The surface covered by the binder was a short helix and its neighbouring loops, where exposed phenylalanines lay among charged side chains. It belonged to a TlpA family protein disulfide reductase from Hyphomicrobiales, and a 65-residue minibinder met it with two helices. All structures and binding outcomes here came from computation, not measurement.

Target sequence: MRLFSLALAITLAASGASAFDFKPYGRGAFSQLTKAHAGKPLIVHFWSVTCPACLAELPQWAKIAGEKKGIDIVFVNTDGDEDRPRAQARMEKAGLANADHYGFADDFVEKLYFEADNSWRGELPFTALVAPDGAVVTVTGAVDDPLIVEWLEKRAGK

Starting binder: QRPKKTDEELEFDLQFIISFYDENIAGGKKLSKKKMNDFINFVLDYIDDVMVSEGIKPPKRKKLQ

Here is the predicted structure of the unmutated complex.
Amino acid sequence: MRLFSLALAITLAASGASAFDFKPYGRGAFSQLTKAHAGKPLIVHFWSVTCPACLAELPQWAKIAGEKKGIDIVFVNTDGDEDRPRAQARMEKAGLANADHYGFADDFVEKLYFEADNSWRGELPFTALVAPDGAVVTVTGAVDDPLIVEWLEKRAGK
Amino acid sequence: QRPKKTDEELEFDLQFIISFYDENIAGGKKLSKKKMNDFINFVLDYIDDVMVSEGIKPPKRKKLQ
Repeated sequence: MRLFSLALAITLAASGASAFDFKPYGRGAFSQLTKAHAGKPLIVHFWSVTCPACLAELPQWAKIAGEKKGIDIVFVNTDGDEDRPRAQARMEKAGLANADHYGFADDFVEKLYFEADNSWRGELPFTALVAPDGAVVTVTGAVDDPLIVEWLEKRAGK
Repeated sequence: QRPKKTDEELEFDLQFIISFYDENIAGGKKLSKKKMNDFINFVLDYIDDVMVSEGIKPPKRKKLQ
């Protein structure tokens, strides 16, 4: 009873819709993420609340996050502070509240785009697929893009 | 205070400056004052980074708003 009550209290606190905060994504953040996750496959997925395709595919990202145990997944919200509460609500609704969340924290967004991919101009959805050795492949478009699907299939721990 | 950047890091920042200039300024886009100031601040920061790489202490300055 005591251990079960303690576990229930902790679970209720965690499941009590604990509001996650977006960690800041500023200049240098992409390189910091790739370095911090070296040795494991990493997905960095950029999205916004003003991107209908981004919102429509969130359930698919939640499925991938739940199924792909050997892959680190980081979500980067590209909205400004004014839209951050809406971004939080959408990720919670999609079942991604416990995922690793960042939000753009620099108004000079062109530098942030360029750091992830020199050719990226902010088109969404945008996904960086980072191999354990740090090699990066980027994809503009939906989660069912063949490059994303094939990259996921090549990783053990499906 | 200001860490020394490698030649590779400086080249990356220069490529960004050229890319931004080509697309936004030489392309004739109408930039807001804030966006232009952000770019100018980035260029000035790049120059400071080059000064540090050459062993020269850059001046302190306020960013354009």

The binder's first helix presented Phe12, Asp13, Phe16, Ser19, Phe20 and Glu23, and its second presented Lys34, Lys35, Asp38, Phe39 and Phe42. Each design was made from, and compared with, the best sequence so far, called the parent sequence.

Applied to the starting binder, aspartate 13 to glutamate with phenylalanine 16 to tyrosine was predicted to be very detrimental to binding. Asp13 had formed a salt bridge with target Lys111, while Phe16 had nestled among target Phe108, Glu110, Lys111 and Phe114. The design could not be placed reliably, and neither substitution could be blamed alone.

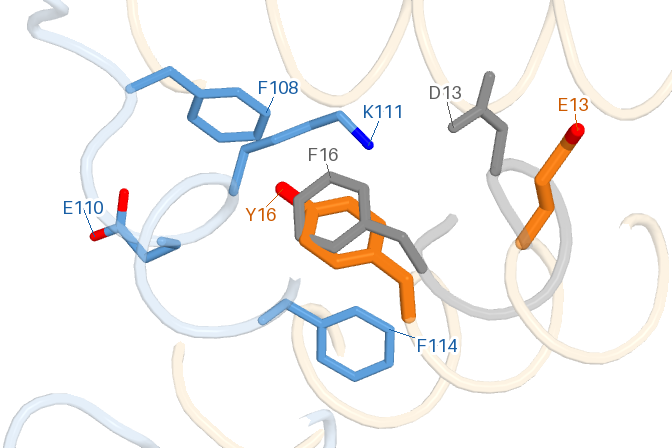
Aspartate 13 to glutamate and phenylalanine 16 to tyrosine, with old side chains gray, new ones orange, and target Phe108, Glu110, Lys111 and Phe114 blue. Here and below, any dashes link polar atoms that lie close in one sampled model; the text follows the consensus of the predictions, so the two can differ.

Phenylalanine 16 to leucine, on its own, gave a binder expected to be far looser than the parent sequence. Leucine reached target Lys111 and Phe114 but not Phe108 or Glu110, and binder Asp13 switched its salt bridge from Lys111 to target Arg27. The smaller side chain apparently could not span the site.

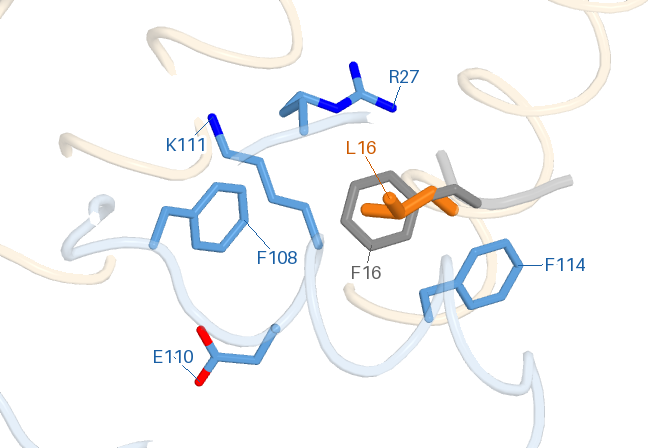
Phenylalanine 16 to leucine, with target Arg27, Phe108, Glu110, Lys111 and Phe114.

With phenylalanine 16 to glutamate and lysine 35 to arginine, the target was predicted to be held much more weakly. Lys35 had lain against target Phe108 and paired with Glu110. No dependable pose emerged, but a carboxylate at position 16, between aromatic rings and near Glu110, was plausibly costly.

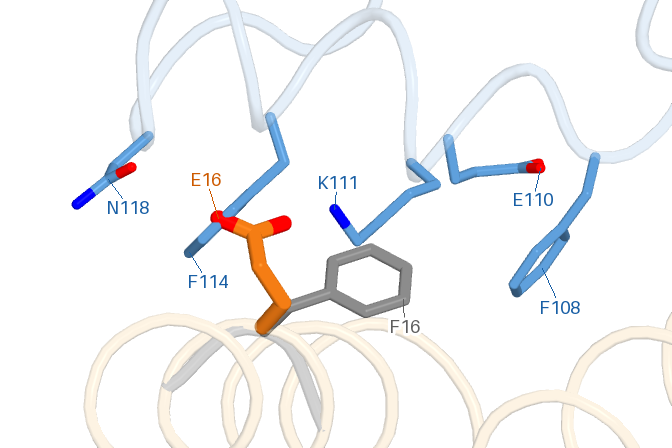
Phenylalanine 16 to glutamate, laid onto the parent pose beside target Phe108, Glu110, Lys111 and Phe114.

After aspartate 13 to serine and glutamine 15 to asparagine, computed binding fell sharply. Serine lost the salt bridge to target Lys111 and found no lasting partner. Gln15 had only grazed target Phe114 and Asn118, and asparagine still brushed Phe114, so the missing charge seemed the likelier cause.

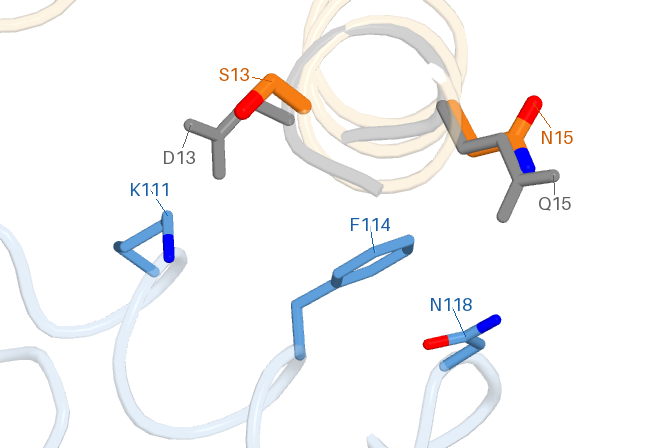
Aspartate 13 to serine and glutamine 15 to asparagine, with target Lys111, Phe114 and Asn118.

The design carrying aspartate 38 to alanine had about the same predicted affinity as the parent sequence and was not kept. Both side chains touched target Phe108, suggesting that the carboxylate offered little net benefit there.

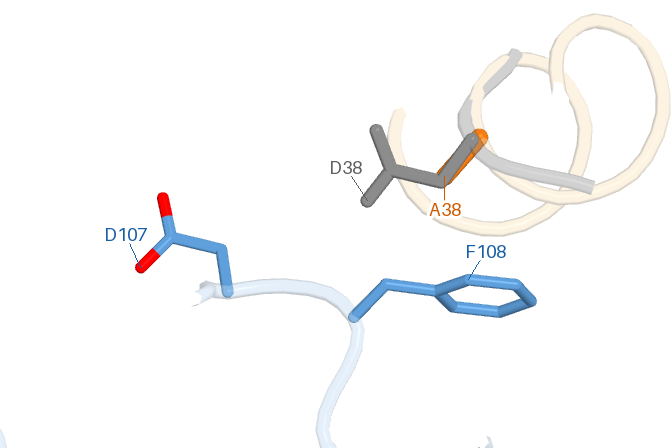
Aspartate 38 to alanine, with target Asp107 and Phe108.

Aspartate 13 to leucine together with lysine 34 to glycine was predicted to harm binding severely. The substitutions removed the charges that had paired with target Lys111 and Asp107, respectively, and glycine may also have destabilized the second helix. The binder's placement was too uncertain to reveal new contacts.

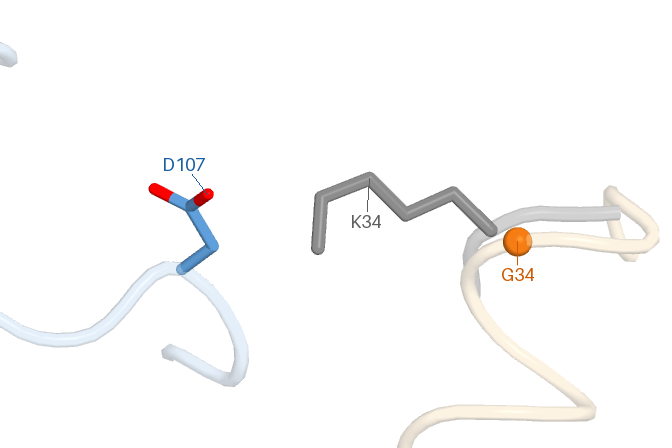
Lysine 34 to glycine, laid onto the parent pose beside target Asp107.

Serine 19 to threonine with lysine 35 to tyrosine yielded a much looser binder in the prediction. Threonine stayed against target Phe114 but lost serine's hydrogen bond to Arg121. Tyrosine touched target Glu110 without lysine's salt bridge or its contact with Phe108. Either polar loss could have mattered.

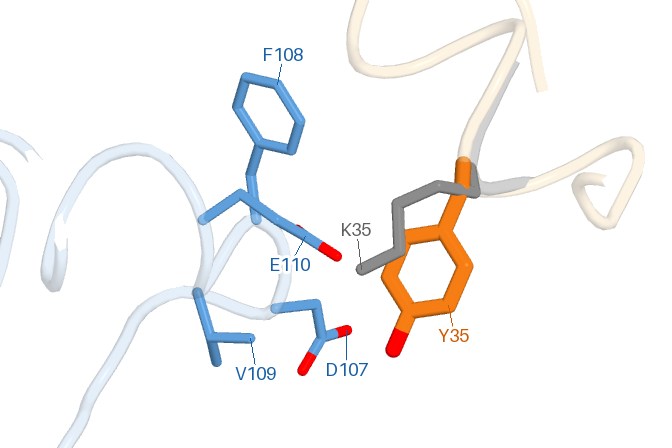
Lysine 35 to tyrosine, with target Asp107, Phe108, Val109 and Glu110.

With phenylalanine 12 to histidine and glycine 27 to alanine, the target was expected to be held more tightly. Histidine preserved the ring's contacts with target Phe114 and Glu115 and added a hydrogen bond to Asn118, which a phenyl ring could not supply. Binder Gln15 also settled against Phe114, although Glu23 lost some contact with target Arg121. Binder position 27 made no lasting contact either way, but alanine may have steadied the first helix. The effects were not separated, and both substitutions entered the parent sequence.

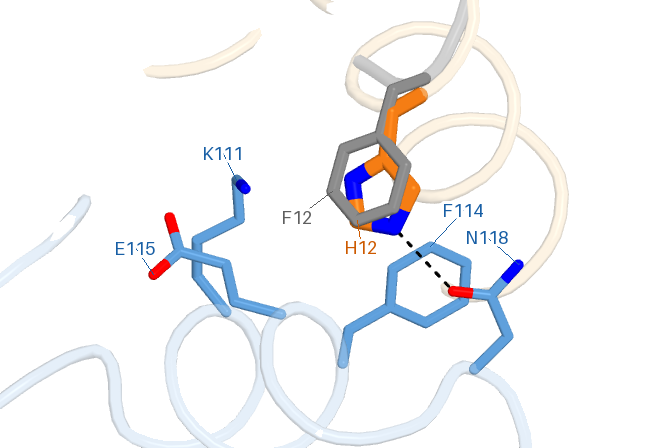
Phenylalanine 12 to histidine, with target Lys111, Phe114, Glu115 and Asn118.

Following histidine 12 to tyrosine and phenylalanine 16 to methionine, predicted binding dropped steeply. The binder took a different pose, with both residues leaving the patch around target Phe114. Tyr12 met target Ala56 and Pro59 and hydrogen-bonded to the backbone of Leu55, while Met16 met Pro52, Leu55 and Ala56. These contacts seemed a poor replacement.

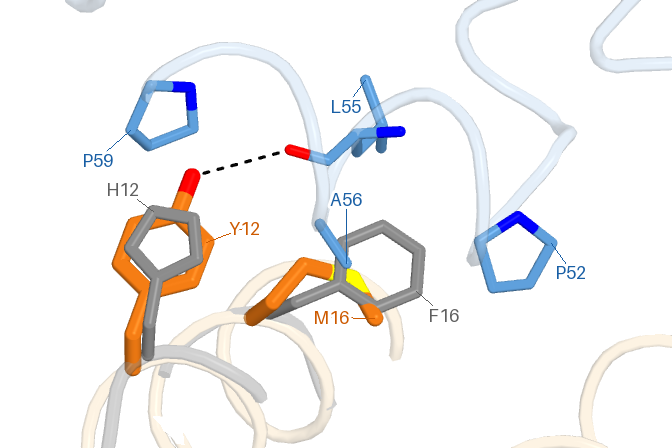
Histidine 12 to tyrosine and phenylalanine 16 to methionine, with the old binder laid onto the new pose near target Pro52, Leu55, Ala56 and Pro59.

For phenylalanine 16 to methionine alone, modelled affinity was far lower than that of the parent sequence. Methionine touched the same target residues as phenylalanine, and binder Asp45 even gained a salt bridge to target Arg27, so the contacts did not explain the result. Perhaps a flexible chain filled the site less well than a rigid, flat ring.

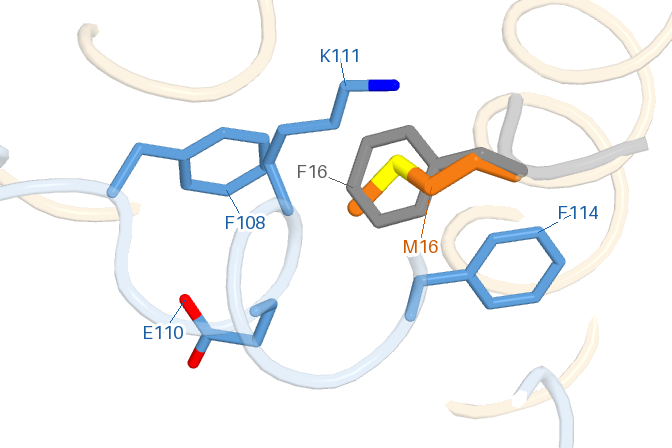
Phenylalanine 16 to methionine, with target Phe108, Glu110, Lys111 and Phe114.

In the second helix, aspartate 38 to phenylalanine with phenylalanine 39 to methionine was predicted to be detrimental. Both positions still touched target Phe108, and Phe38 also reached Asp107, but binder Lys34 no longer rested against that aspartate. Crowding by the new ring or loss of the old one could have been responsible.

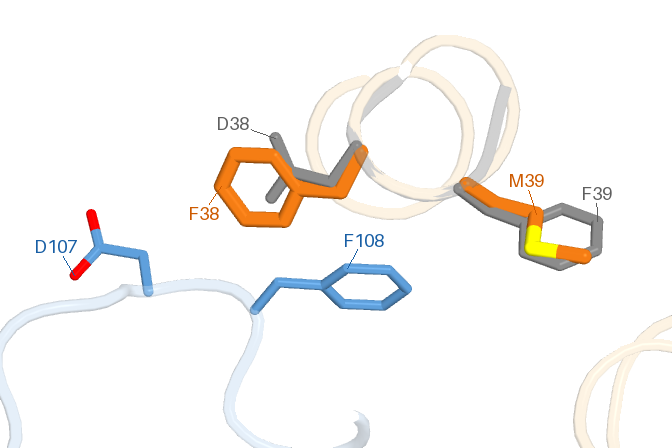
Aspartate 38 to phenylalanine and phenylalanine 39 to methionine, with target Asp107 and Phe108.

Phenylalanine 20 to alanine left a binder computed to be far looser than the parent sequence. The ring had lain against target Phe108 and Glu110, and without it no trustworthy pose was found. A methyl group presumably covered too little of that surface.

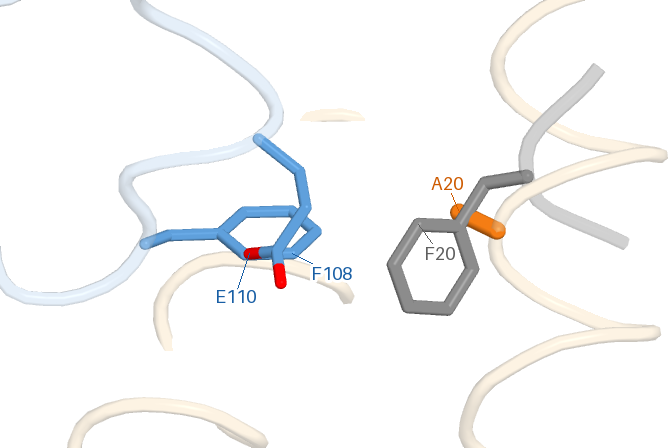
Phenylalanine 20 to alanine, with target Phe108 and Glu110.

With lysine 35 to isoleucine, the predicted hold on the target was much weaker. In the parent sequence, lysine lay along target Phe108, formed a salt bridge with Glu110 and hydrogen-bonded to the backbone of Asp107. Isoleucine merely skimmed Glu110, suggesting that this position needed both reach and positive charge.

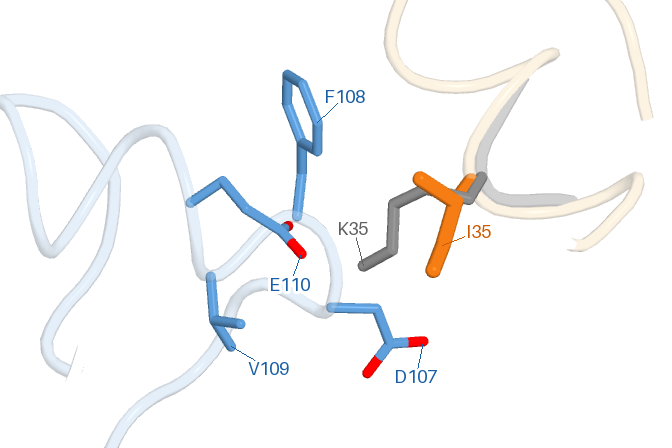
Lysine 35 to isoleucine, with target Asp107, Phe108, Val109 and Glu110.

After phenylalanine 20 to tyrosine and glutamate 23 to aspartate, computed binding went down. Tyrosine retained contact with target Phe108 and Glu110, and aspartate retained the salt bridge to Arg121. However, binder Lys35 no longer lay snugly against Phe108 and Glu110, possibly because the added hydroxyl disturbed it.

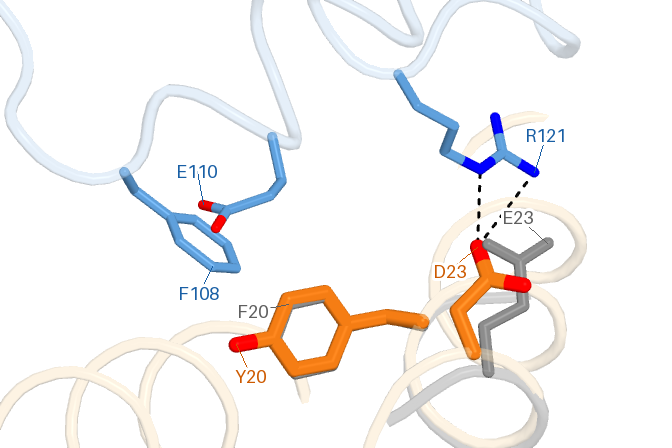
Phenylalanine 20 to tyrosine and glutamate 23 to aspartate, with target Phe108, Glu110 and Arg121.

The design with aspartate 13 to alanine had lower predicted affinity than the parent sequence. Alanine gave up the salt bridge to target Lys111 and only brushed Phe114. The interface also shifted: binder Gln15 and Ser19 came away from Phe114, while Lys34 and Asp38 approached target Arg27. The lost bridge may therefore have helped to position the binder.

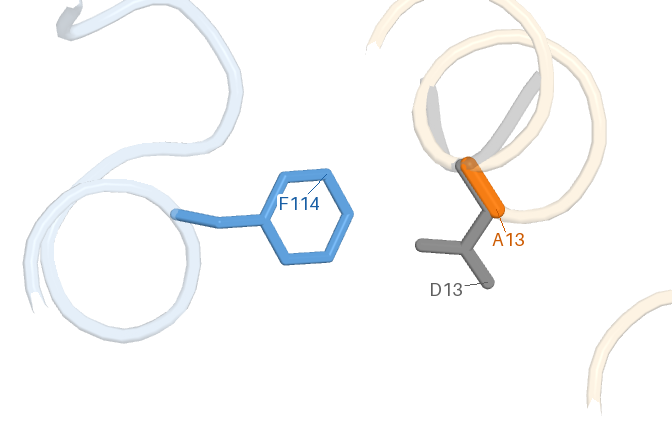
Aspartate 13 to alanine, with the old binder laid onto the new pose near target Phe114.

Applied together, lysine 35 to serine and phenylalanine 39 to leucine were predicted to be highly detrimental. Serine kept none of lysine's contacts, and leucine scarcely reached target Phe108, where Phe39 had rested. Binder Lys34 also traded its salt bridge with target Asp107 for a backbone hydrogen bond. Both replacements appeared too short.

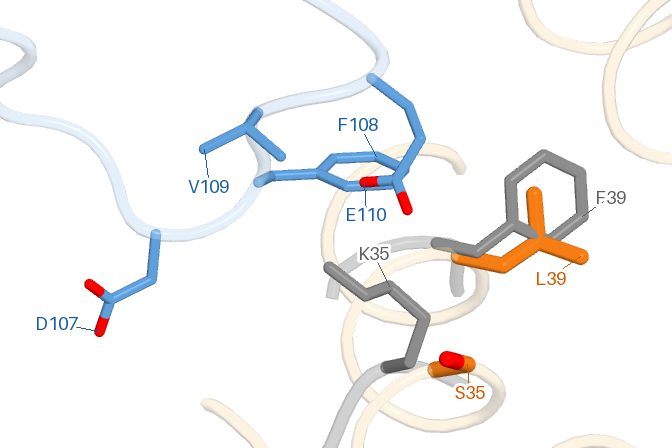
Lysine 35 to serine and phenylalanine 39 to leucine, with target Asp107, Phe108, Val109 and Glu110.

Aspartate 38 to leucine produced a binder expected to be tighter than the parent sequence. Leucine maintained contact with target Phe108 and extended to Asp107. Since removing the charge with alanine had made little difference earlier, the added nonpolar contact was the likelier explanation. This design became the parent sequence.

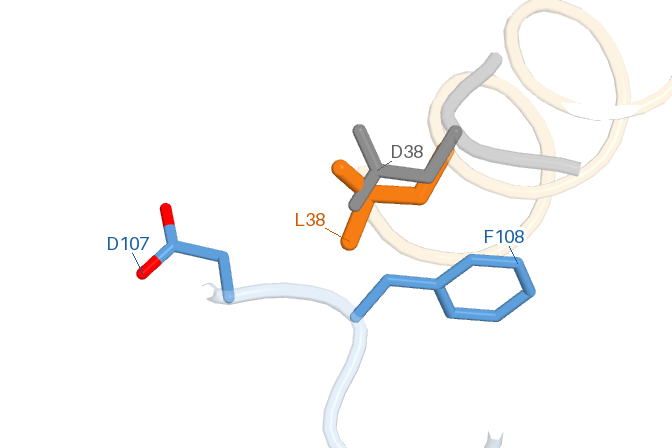
Aspartate 38 to leucine, with target Asp107 and Phe108.

With glutamine 15 to lysine, the target was predicted to be held about equally tightly. Both side chains leaned on target Phe114, probably through their methylene groups, and the substitution was not kept.

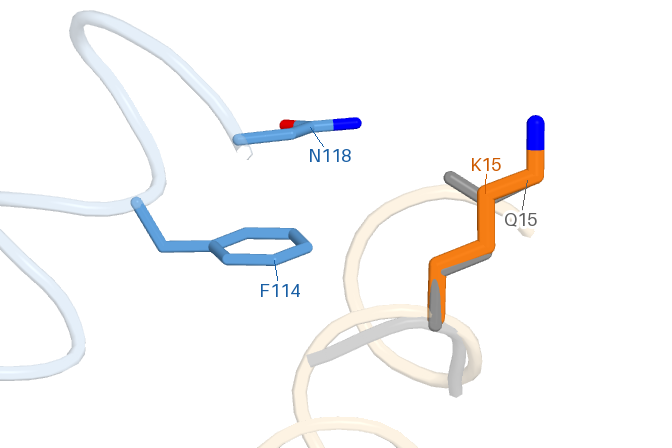
Glutamine 15 to lysine, with target Phe114 and Asn118.

The best design thus carried phenylalanine 12 to histidine, glycine 27 to alanine and aspartate 38 to leucine. Its interface was modelled with confidence, and its predicted binding was far better than that of the starting binder.

Final binder: QRPKKTDEELEHDLQFIISFYDENIAAGKKLSKKKMNLFINFVLDYIDDVMVSEGIKPPKRKKLQ

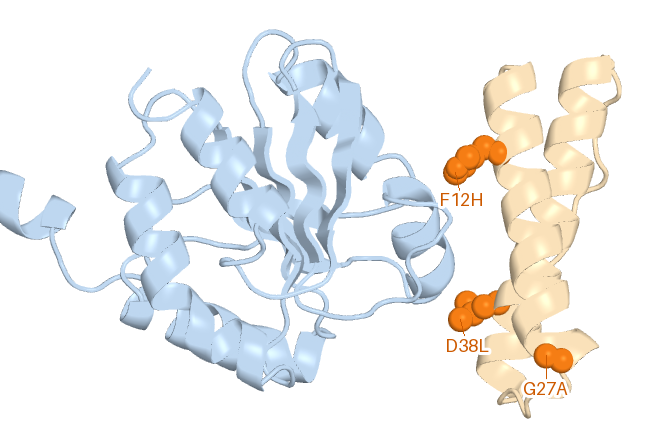
The whole final complex, with the target pale blue, the binder pale orange and the side chains that differ from the start as orange spheres.

Overall, the predictions favored aromatic cover for target Phe108 and Phe114, surrounded by matched charges. Binder Phe16 and Phe20 were central, supported by Phe39 and Phe42, although Phe39 was never changed alone and Phe42 never at all. Among the charges, the clearest evidence was for binder Asp13 facing target Lys111 and binder Lys35 facing target Glu110. The links from binder Lys34 to target Asp107, and from Ser19 and Glu23 to target Arg121, were probed only in paired substitutions.

At the edges, the predictions favored a medium-sized nonpolar side chain at position 38 and a hydrogen-bonding histidine at 12, the latter accompanied by Ala27, while position 15 accepted glutamine or lysine. They disfavored replacing Phe16, even with another hydrophobic residue, removing the ring at 20, and stripping the charge from 13 or 35.